User: The target is an outer membrane protein beta-barrel domain-containing protein from Chromatiales.

Target sequence: MKMKVALTTLALTAAFTATVPAGEFIPAAGFGSQYGDLGGKFIYRENNMALYVGVGVNAAAVGVHLAPSAASSHVFGAQYASESDVFNADSLLLATYDYHISGFSGRGWTVGGGLGTAEHQNGRREGDNKTVAVLNIGYKF

Starting minibinder: DQFYFSFGGIKIVYDDKKNKIVIYIYLGDGIWQVISIDLDDLSKTKIMILDKKELKKFVKDFDNN

Folding the sequences together gives this model.
Amino acid sequence: MKMKVALTTLALTAAFTATVPAGEFIPAAGFGSQYGDLGGKFIYRENNMALYVGVGVNAAAVGVHLAPSAASSHVFGAQYASESDVFNADSLLLATYDYHISGFSGRGWTVGGGLGTAEHQNGRREGDNKTVAVLNIGYKF
Amino acid sequence: DQFYFSFGGIKIVYDDKKNKIVIYIYLGDGIWQVISIDLDDLSKTKIMILDKKELKKFVKDFDNN
């Protein structure tokens, strides 16, 4: 079972967030894997970097955002998301790009996506791969 | 291979070995609409309303067969 990996990832992210110097906490809500399919995302941003946790109806996600500068609307990242048991998949590992309309340090709408792979709970069928594309839309408060 | 597209509560899976598309739409209250499209014979398309247990079984059966 891949639950231990997901829990370990969440615990490490939480511990890392707790040790980061003071920065800006940004709540967000949205639709997509960063938000657990439909839910919230909690962002801890410092300058051009951020950590986030997303939790929603079907899944949870953790990830990082990295922008060229705090003012940039172009936000790159990596995401690890737990899928629910519903899709017989344990986790997604994605490279992400998001466009933040008011910039990385600003508020408002964000839209983006990710590409990557999924790991199966029940093992992979021989010669079978799962390529994943995701689309996210959200709002930073 | 499977190709998985996810946008919120909507998931679309294409399985190239089975030549099928399955669309999963979360309707709320623990209920999903599932549309299984057989690209070799569109008349075999199935539309289902499943709860969580039924959905988990469907997904497991689809992915393992």
């Amino acid at each position: 079972m891949k639950m231990k990996v997901a829990l370990t990832t969440l615990a490490l992210t939480a511990a890392f967030t707790a040790t980061v110097p003071a920065g800006e906490f940004i709540p967000a809500a949205g639709f997509g894997s960063q938000y657990g399919d439909l839910g919230g995302k909690f962002i801890y941003r410092e300058n051009n970097m951020a950590l986030y946790v997303g939790v929603g109806v079907n899944a949870a996600a953790v990830g990082v955002h990295l922008a060229p500068s705090a003012a940039s609307s172009h936000v790159f990242g990596a995401q690890y998301a737990s899928e629910s048991d519903v899709f017989n998949a344990d986790s997604l590992l994605l490279a992400t790009y998001d466009y933040h309309i008011s910039g990385f340090s600003g508020r408002g709408w964000t839209v983006g996506g990710g590409l990557g792979t999924a790991e199966h709970q029940n093992g992979r069928r021989e010669g079978d791969n799962k390529t994943v594309a995701v689309l996210n839309i959200g709002y930073k408060f | 291979d499977q190709f998985y597209f996810s946008f919120g509560g909507i998931k679309i899976v294409y399985d190239d070995k089975k030549n099928k598309i399955v669309i999963y739409i979360y309707l709320g209250d623990g209920i999903w609409q599932v549309i299984s499209i057989d690209l070799d014979d569109l008349s075999k398309t199935k539309i289902m309303i499943l709860d969580k247990k039924e959905l988990k079984k469907f997904v497991k059966d689809f992915d393992n067969n």

Everything said here about structure and binding is computed, not measured.

Tell me whether S to Y at position 6, in the binder's first strand, gains or loses predicted affinity.

Expert: S6 has no reliable contacts, since the starting design has no settled pose. The variant loses predicted affinity and is equally unplaced, so contacts offer no explanation.

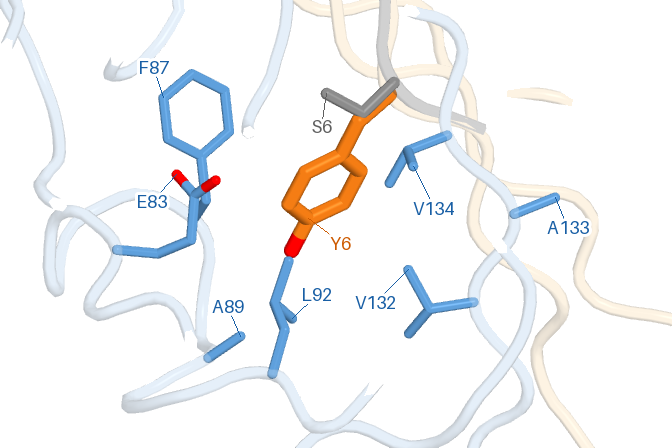
S to Y at position 6 near target E83, F87 and V134, with the old side chain gray, the new one orange and target residues blue. In every panel, a dashed line is a polar contact in that particular model; the text goes by what most predictions agree on, which may be fewer bonds.

User: Would G to N at position 9, in a loop, change predicted binding?

Expert: G9 has no defined partner either. Binding is predicted to weaken, with the pose still unresolved.

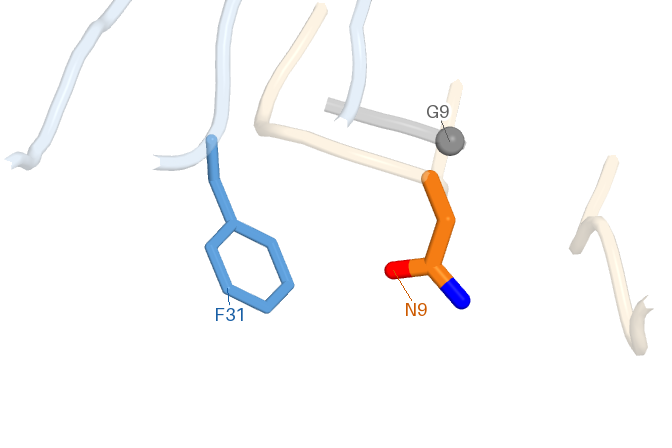
G to N at position 9, with target F31.

User: Rank D to G at position 63 plus N to F at position 65 against the start.

Expert: Neither C-terminal residue has established contacts. The start is predicted to bind more strongly, and the variant's uncertain placement suggests no cause.

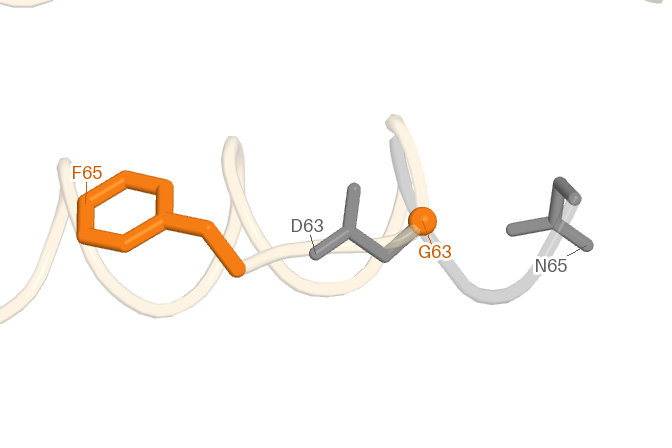
D to G at position 63 and N to F at position 65, with no target residue close enough to draw.

User: Does K to L at position 11 with L to K at position 55 make the modelled binder stickier?

Expert: K11, in the second strand, and L55, in the helix, have no assignable partners. The pair is predicted to be less sticky, again without a dependable pose.

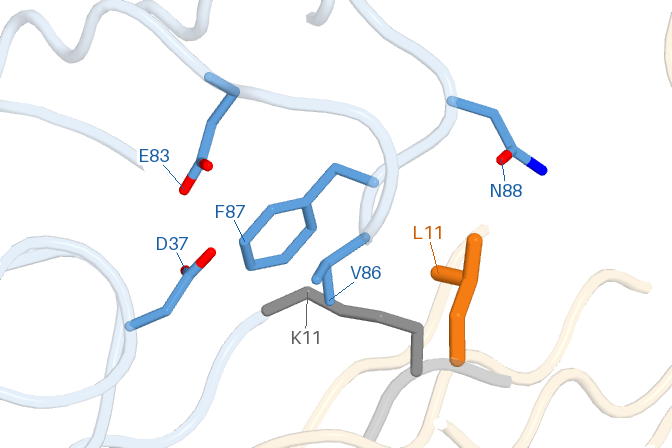
K to L at position 11, with target D37, E83 and F87.

User: Does F to H at position 5 gain or lose predicted affinity?

Expert: What this first-strand phenylalanine touches is unclear. Predicted affinity falls and docking stays uncertain, so the start remains the best design so far.

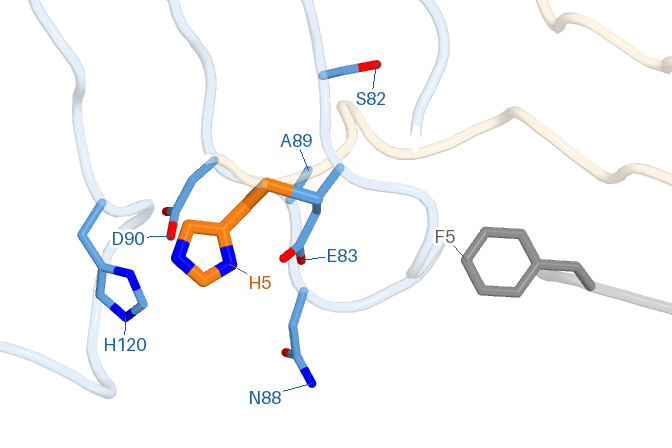
F to H at position 5, with target E83, N88 and H120.

User: Would Y to I at position 4 with S to A at position 6 change predicted binding?

Expert: Neither old residue has reliable contacts. Binding is predicted to strengthen, and both mutations carry forward. Binder I4 rests against target F87, K130 and V132, while the backbones of positions 4 and 6 hydrogen-bond to those of target T131, A133 and L135. Beta-branched isoleucine favors strands, which may encourage this pairing.

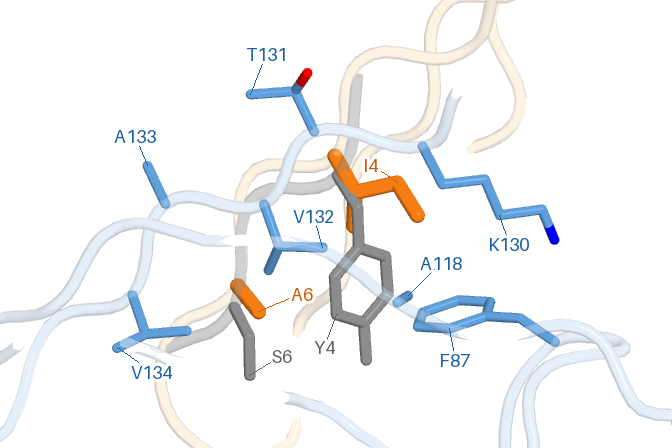
Y to I at position 4 and S to A at position 6, with target F87, K130, V132 and A133.

User: Rank G to N at position 8 plus V to F at position 59 against the best design so far.

Expert: Binder G8 grazes target F31, G32 and D37, and V59 leans on target N88. The best design so far is predicted to bind far more strongly. The variant loses its defined pose; the loop may need glycine's flexibility, or phenylalanine may crowd the helix.

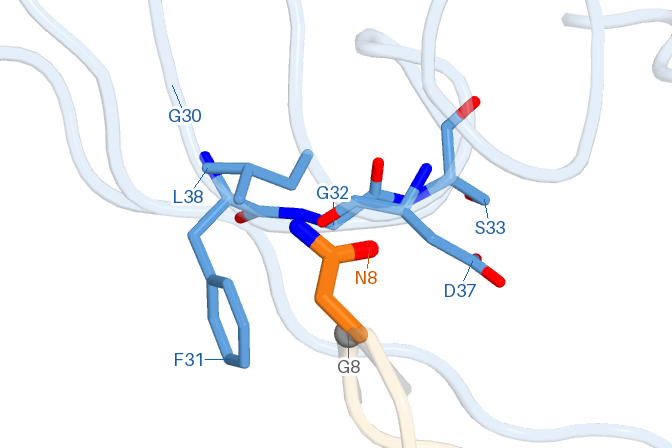
G to N at position 8, with target F31, G32 and D37.

User: Does A to S at position 6 make the modelled binder stickier?

Expert: Binder A6 pairs through its backbone with target A133 and L135. Serine is predicted to be stickier and is kept. The same bonds persist, so contacts don't explain the gain, but this reversal points to isoleucine 4 as the source of the earlier improvement.

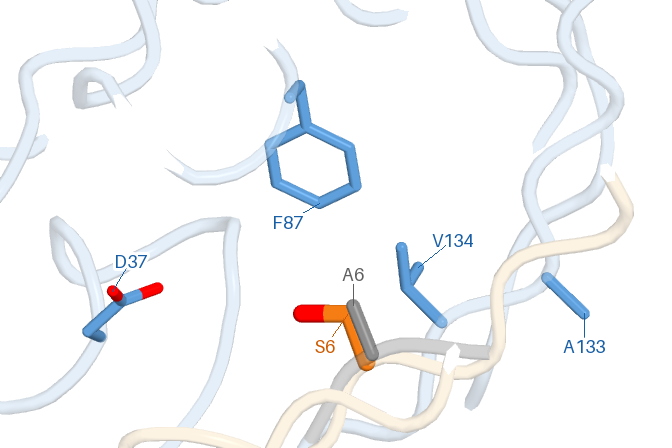
A to S at position 6, with target D37, F87 and A133.

User: Tell me whether S to R at position 6 with F to Y at position 7 gains or loses predicted affinity.

Expert: Binder S6 makes those backbone bonds, and F7 nestles against target F31, L135 and I137. Predicted affinity drops sharply, and no clear pose survives. Arginine's bulk and charge, or a hydroxyl in that greasy patch, could be responsible.

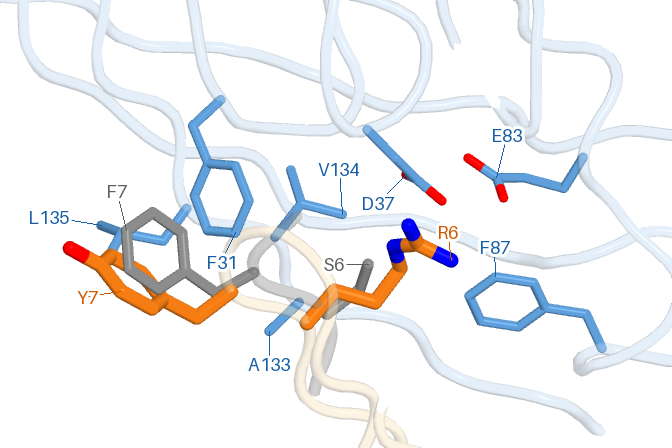
S to R at position 6 and F to Y at position 7, with target F31, F87 and L135.

User: Would Y to Q at position 24, in the third strand, change predicted binding?

Expert: Binder Y24 lies against target V86. Binding is predicted to be much weaker. Glutamine only brushes target D85, while binder I4 and W32 lose their packing against target F87 and V86 respectively. The ring probably supports a shared hydrophobic cluster.

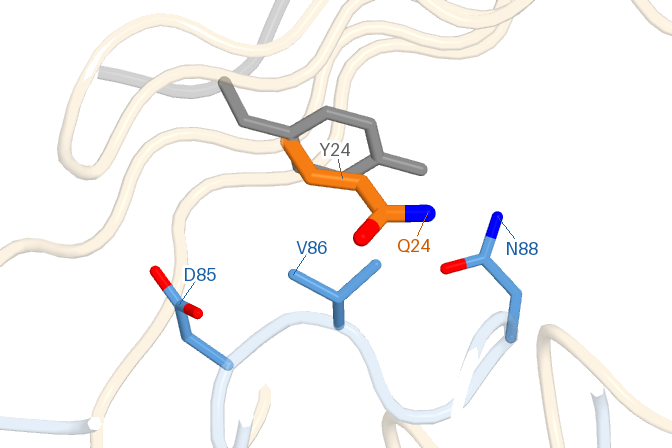
Y to Q at position 24, with target D85, V86 and N88.

User: Rank G to L at position 9 plus I to L at position 21 against the best design so far.

Expert: Binder G9 skims target F31 and D37; I21 has no consistent target contact. The variant is predicted to bind more strongly, and both mutations stay. L9 presses against target F31, D37 and L38, while L21 still lacks a partner. Added packing at position 9 is a plausible reason, though neither mutation is tested alone.

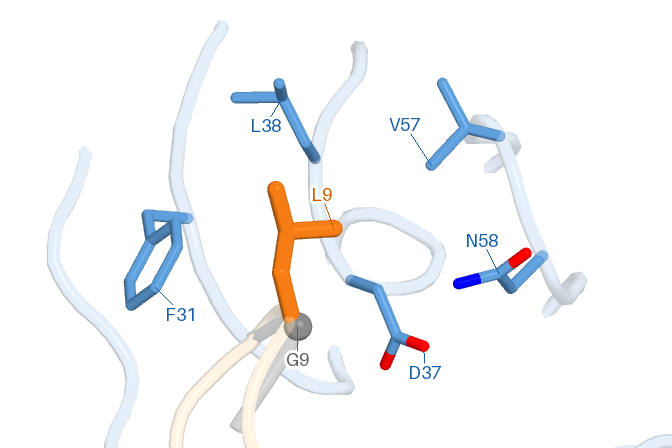
G to L at position 9, with target F31, D37 and L38.

User: Does I to F at position 4 with W to N at position 32 make the modelled binder stickier?

Expert: Binder I4 contacts target F87, K130 and V132, and W32, in the fourth strand, covers target V86. The variant is predicted to be far less sticky and cannot be placed reliably. Crowding at the paired strand or loss of tryptophan's broad surface could each explain it.

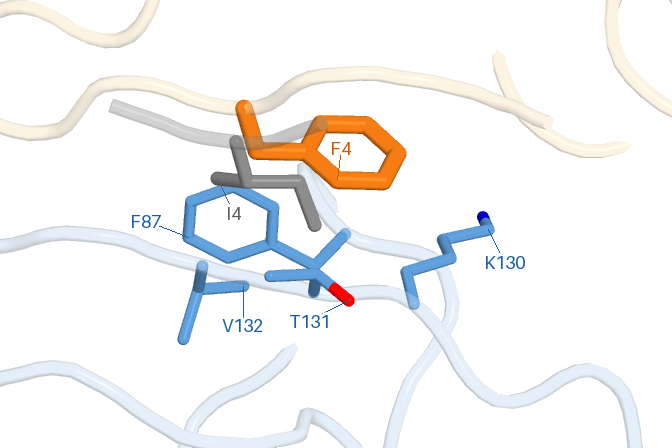
I to F at position 4, with target F87, K130 and V132.

User: Does D to L at position 1 gain or lose predicted affinity?

Expert: Binder D1 hydrogen-bonds to the backbone of target N129. The design loses predicted affinity. Leucine touches N129, but its side chain cannot hydrogen-bond, which likely makes it a poor trade.

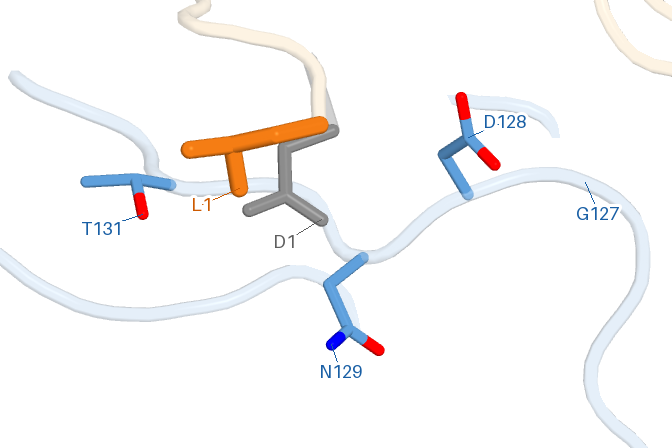
D to L at position 1, with target D128 and N129.

User: Would I to Q at position 4 change predicted binding?

Expert: Binder I4 sits against target F87, K130 and V132. Binding is predicted to strengthen, so glutamine carries forward. It keeps the backbone pairing and the packing against K130 and V132, and adds hydrogen bonds to target E83 and K130. Its amide seems to suit these charged neighbors. Binder K11 also switches its salt bridge from target D37 to E83 and leaves target V86, while binder Y24 shifts from V86 to F87.

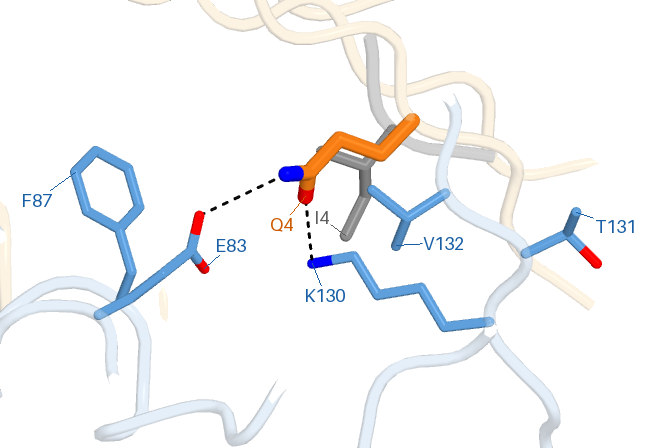
I to Q at position 4, with target E83, K130 and V132.

User: Rank K to Y at position 11 against the best design so far.

Expert: Binder K11 forms a salt bridge with target E83 and lies along F87. The best design so far is predicted to bind more strongly. Tyrosine hydrogen-bonds to target D37 and contacts V86 and F87, but the salt bridge disappears, as does binder Q4's hydrogen bond to target K130. Extra packing apparently cannot replace them.

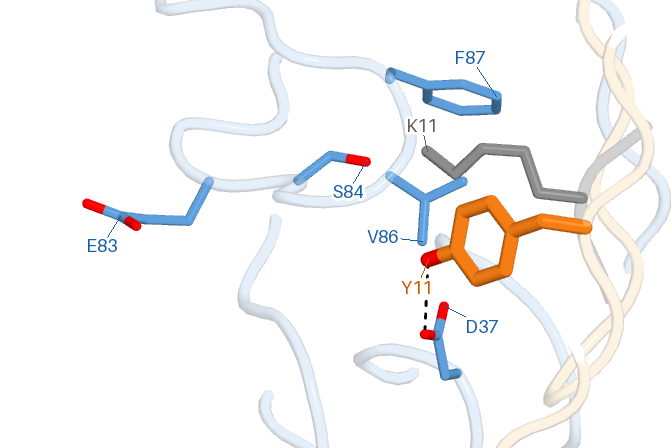
K to Y at position 11, with target D37, E83, V86 and F87.

User: Does F to Y at position 3 with N to I at position 64 make the modelled binder stickier?

Expert: Binder F3 rests on target T131, and N64 lightly touches target N88, G123, R124 and R125. The pair is predicted to be much less sticky, with no trustworthy pose. The added hydroxyl or a hydrophobic residue beside polar loops might be responsible.

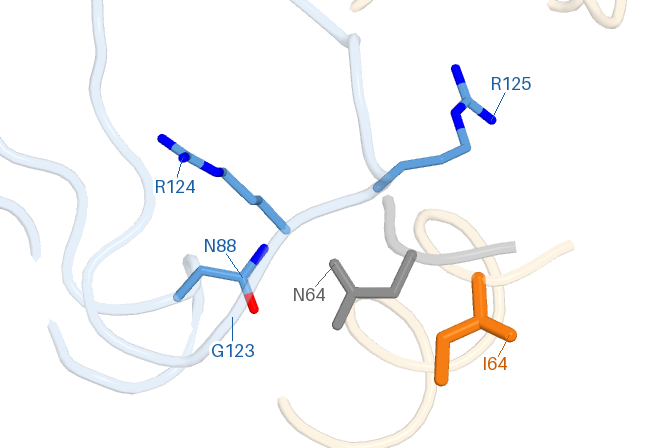
N to I at position 64, with target N88, R124 and R125.

User: Tell me whether G to D at position 8 with K to Y at position 60 gains or loses predicted affinity.

Expert: Binder G8 just reaches target F31, G32, D37 and L135, and K60 grazes target N88 and N122. Predicted affinity falls steeply and the pose becomes uncertain. Both designs replacing G8 fare badly, suggesting the loop needs glycine, although each carries a second mutation.

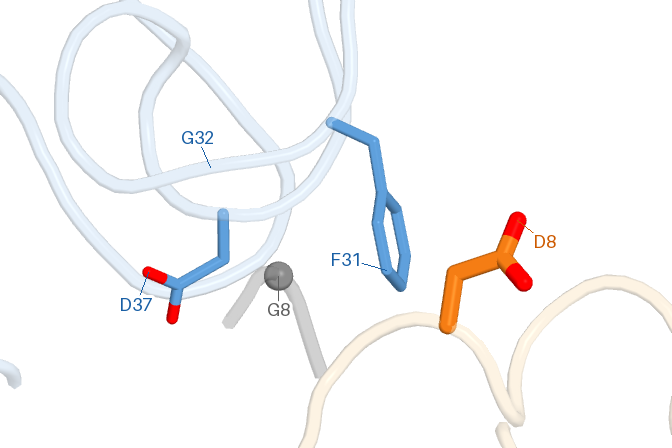
G to D at position 8, with target F31, G32 and D37.

User: Which design is best overall?

Expert: It combines Y to Q at position 4, G to L at position 9 and I to L at position 21. It has a confidently modelled interface and is predicted to bind far better than the start.

Its sequence: DQFQFSFGLIKIVYDDKKNKLVIYIYLGDGIWQVISIDLDDLSKTKIMILDKKELKKFVKDFDNN

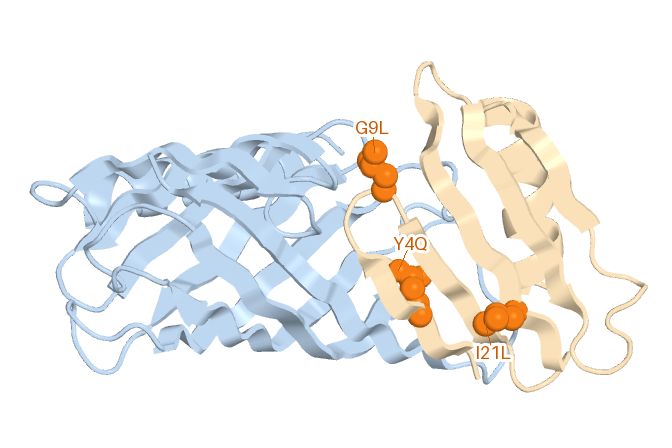
The final complex, with the target pale blue, the binder pale orange and side chains that differ from the start as orange spheres.

User: What does this target want from a binder?

Expert: The predictions favor a first strand whose positions 2, 4 and 6 pair with the target backbone from N129 to L135. Glutamine suits position 4, bonding to target E83 and K130, and small, polar serine suits position 6. Binder D1 supplies a hydrogen bond to target N129, and K11 a positive charge for target E83.

They also favor covering two hydrophobic patches: binder F7 and L9 around target F31, and binder Y24, W32, L55 and V59 around target V86 and F87.

They disfavor trading the ring at position 24 for an amide, or exchanging the polar bonds at positions 1 and 11 for packing. Bulky residues at position 6 and replacements for G8 also look best avoided, though that evidence comes mostly from paired mutations.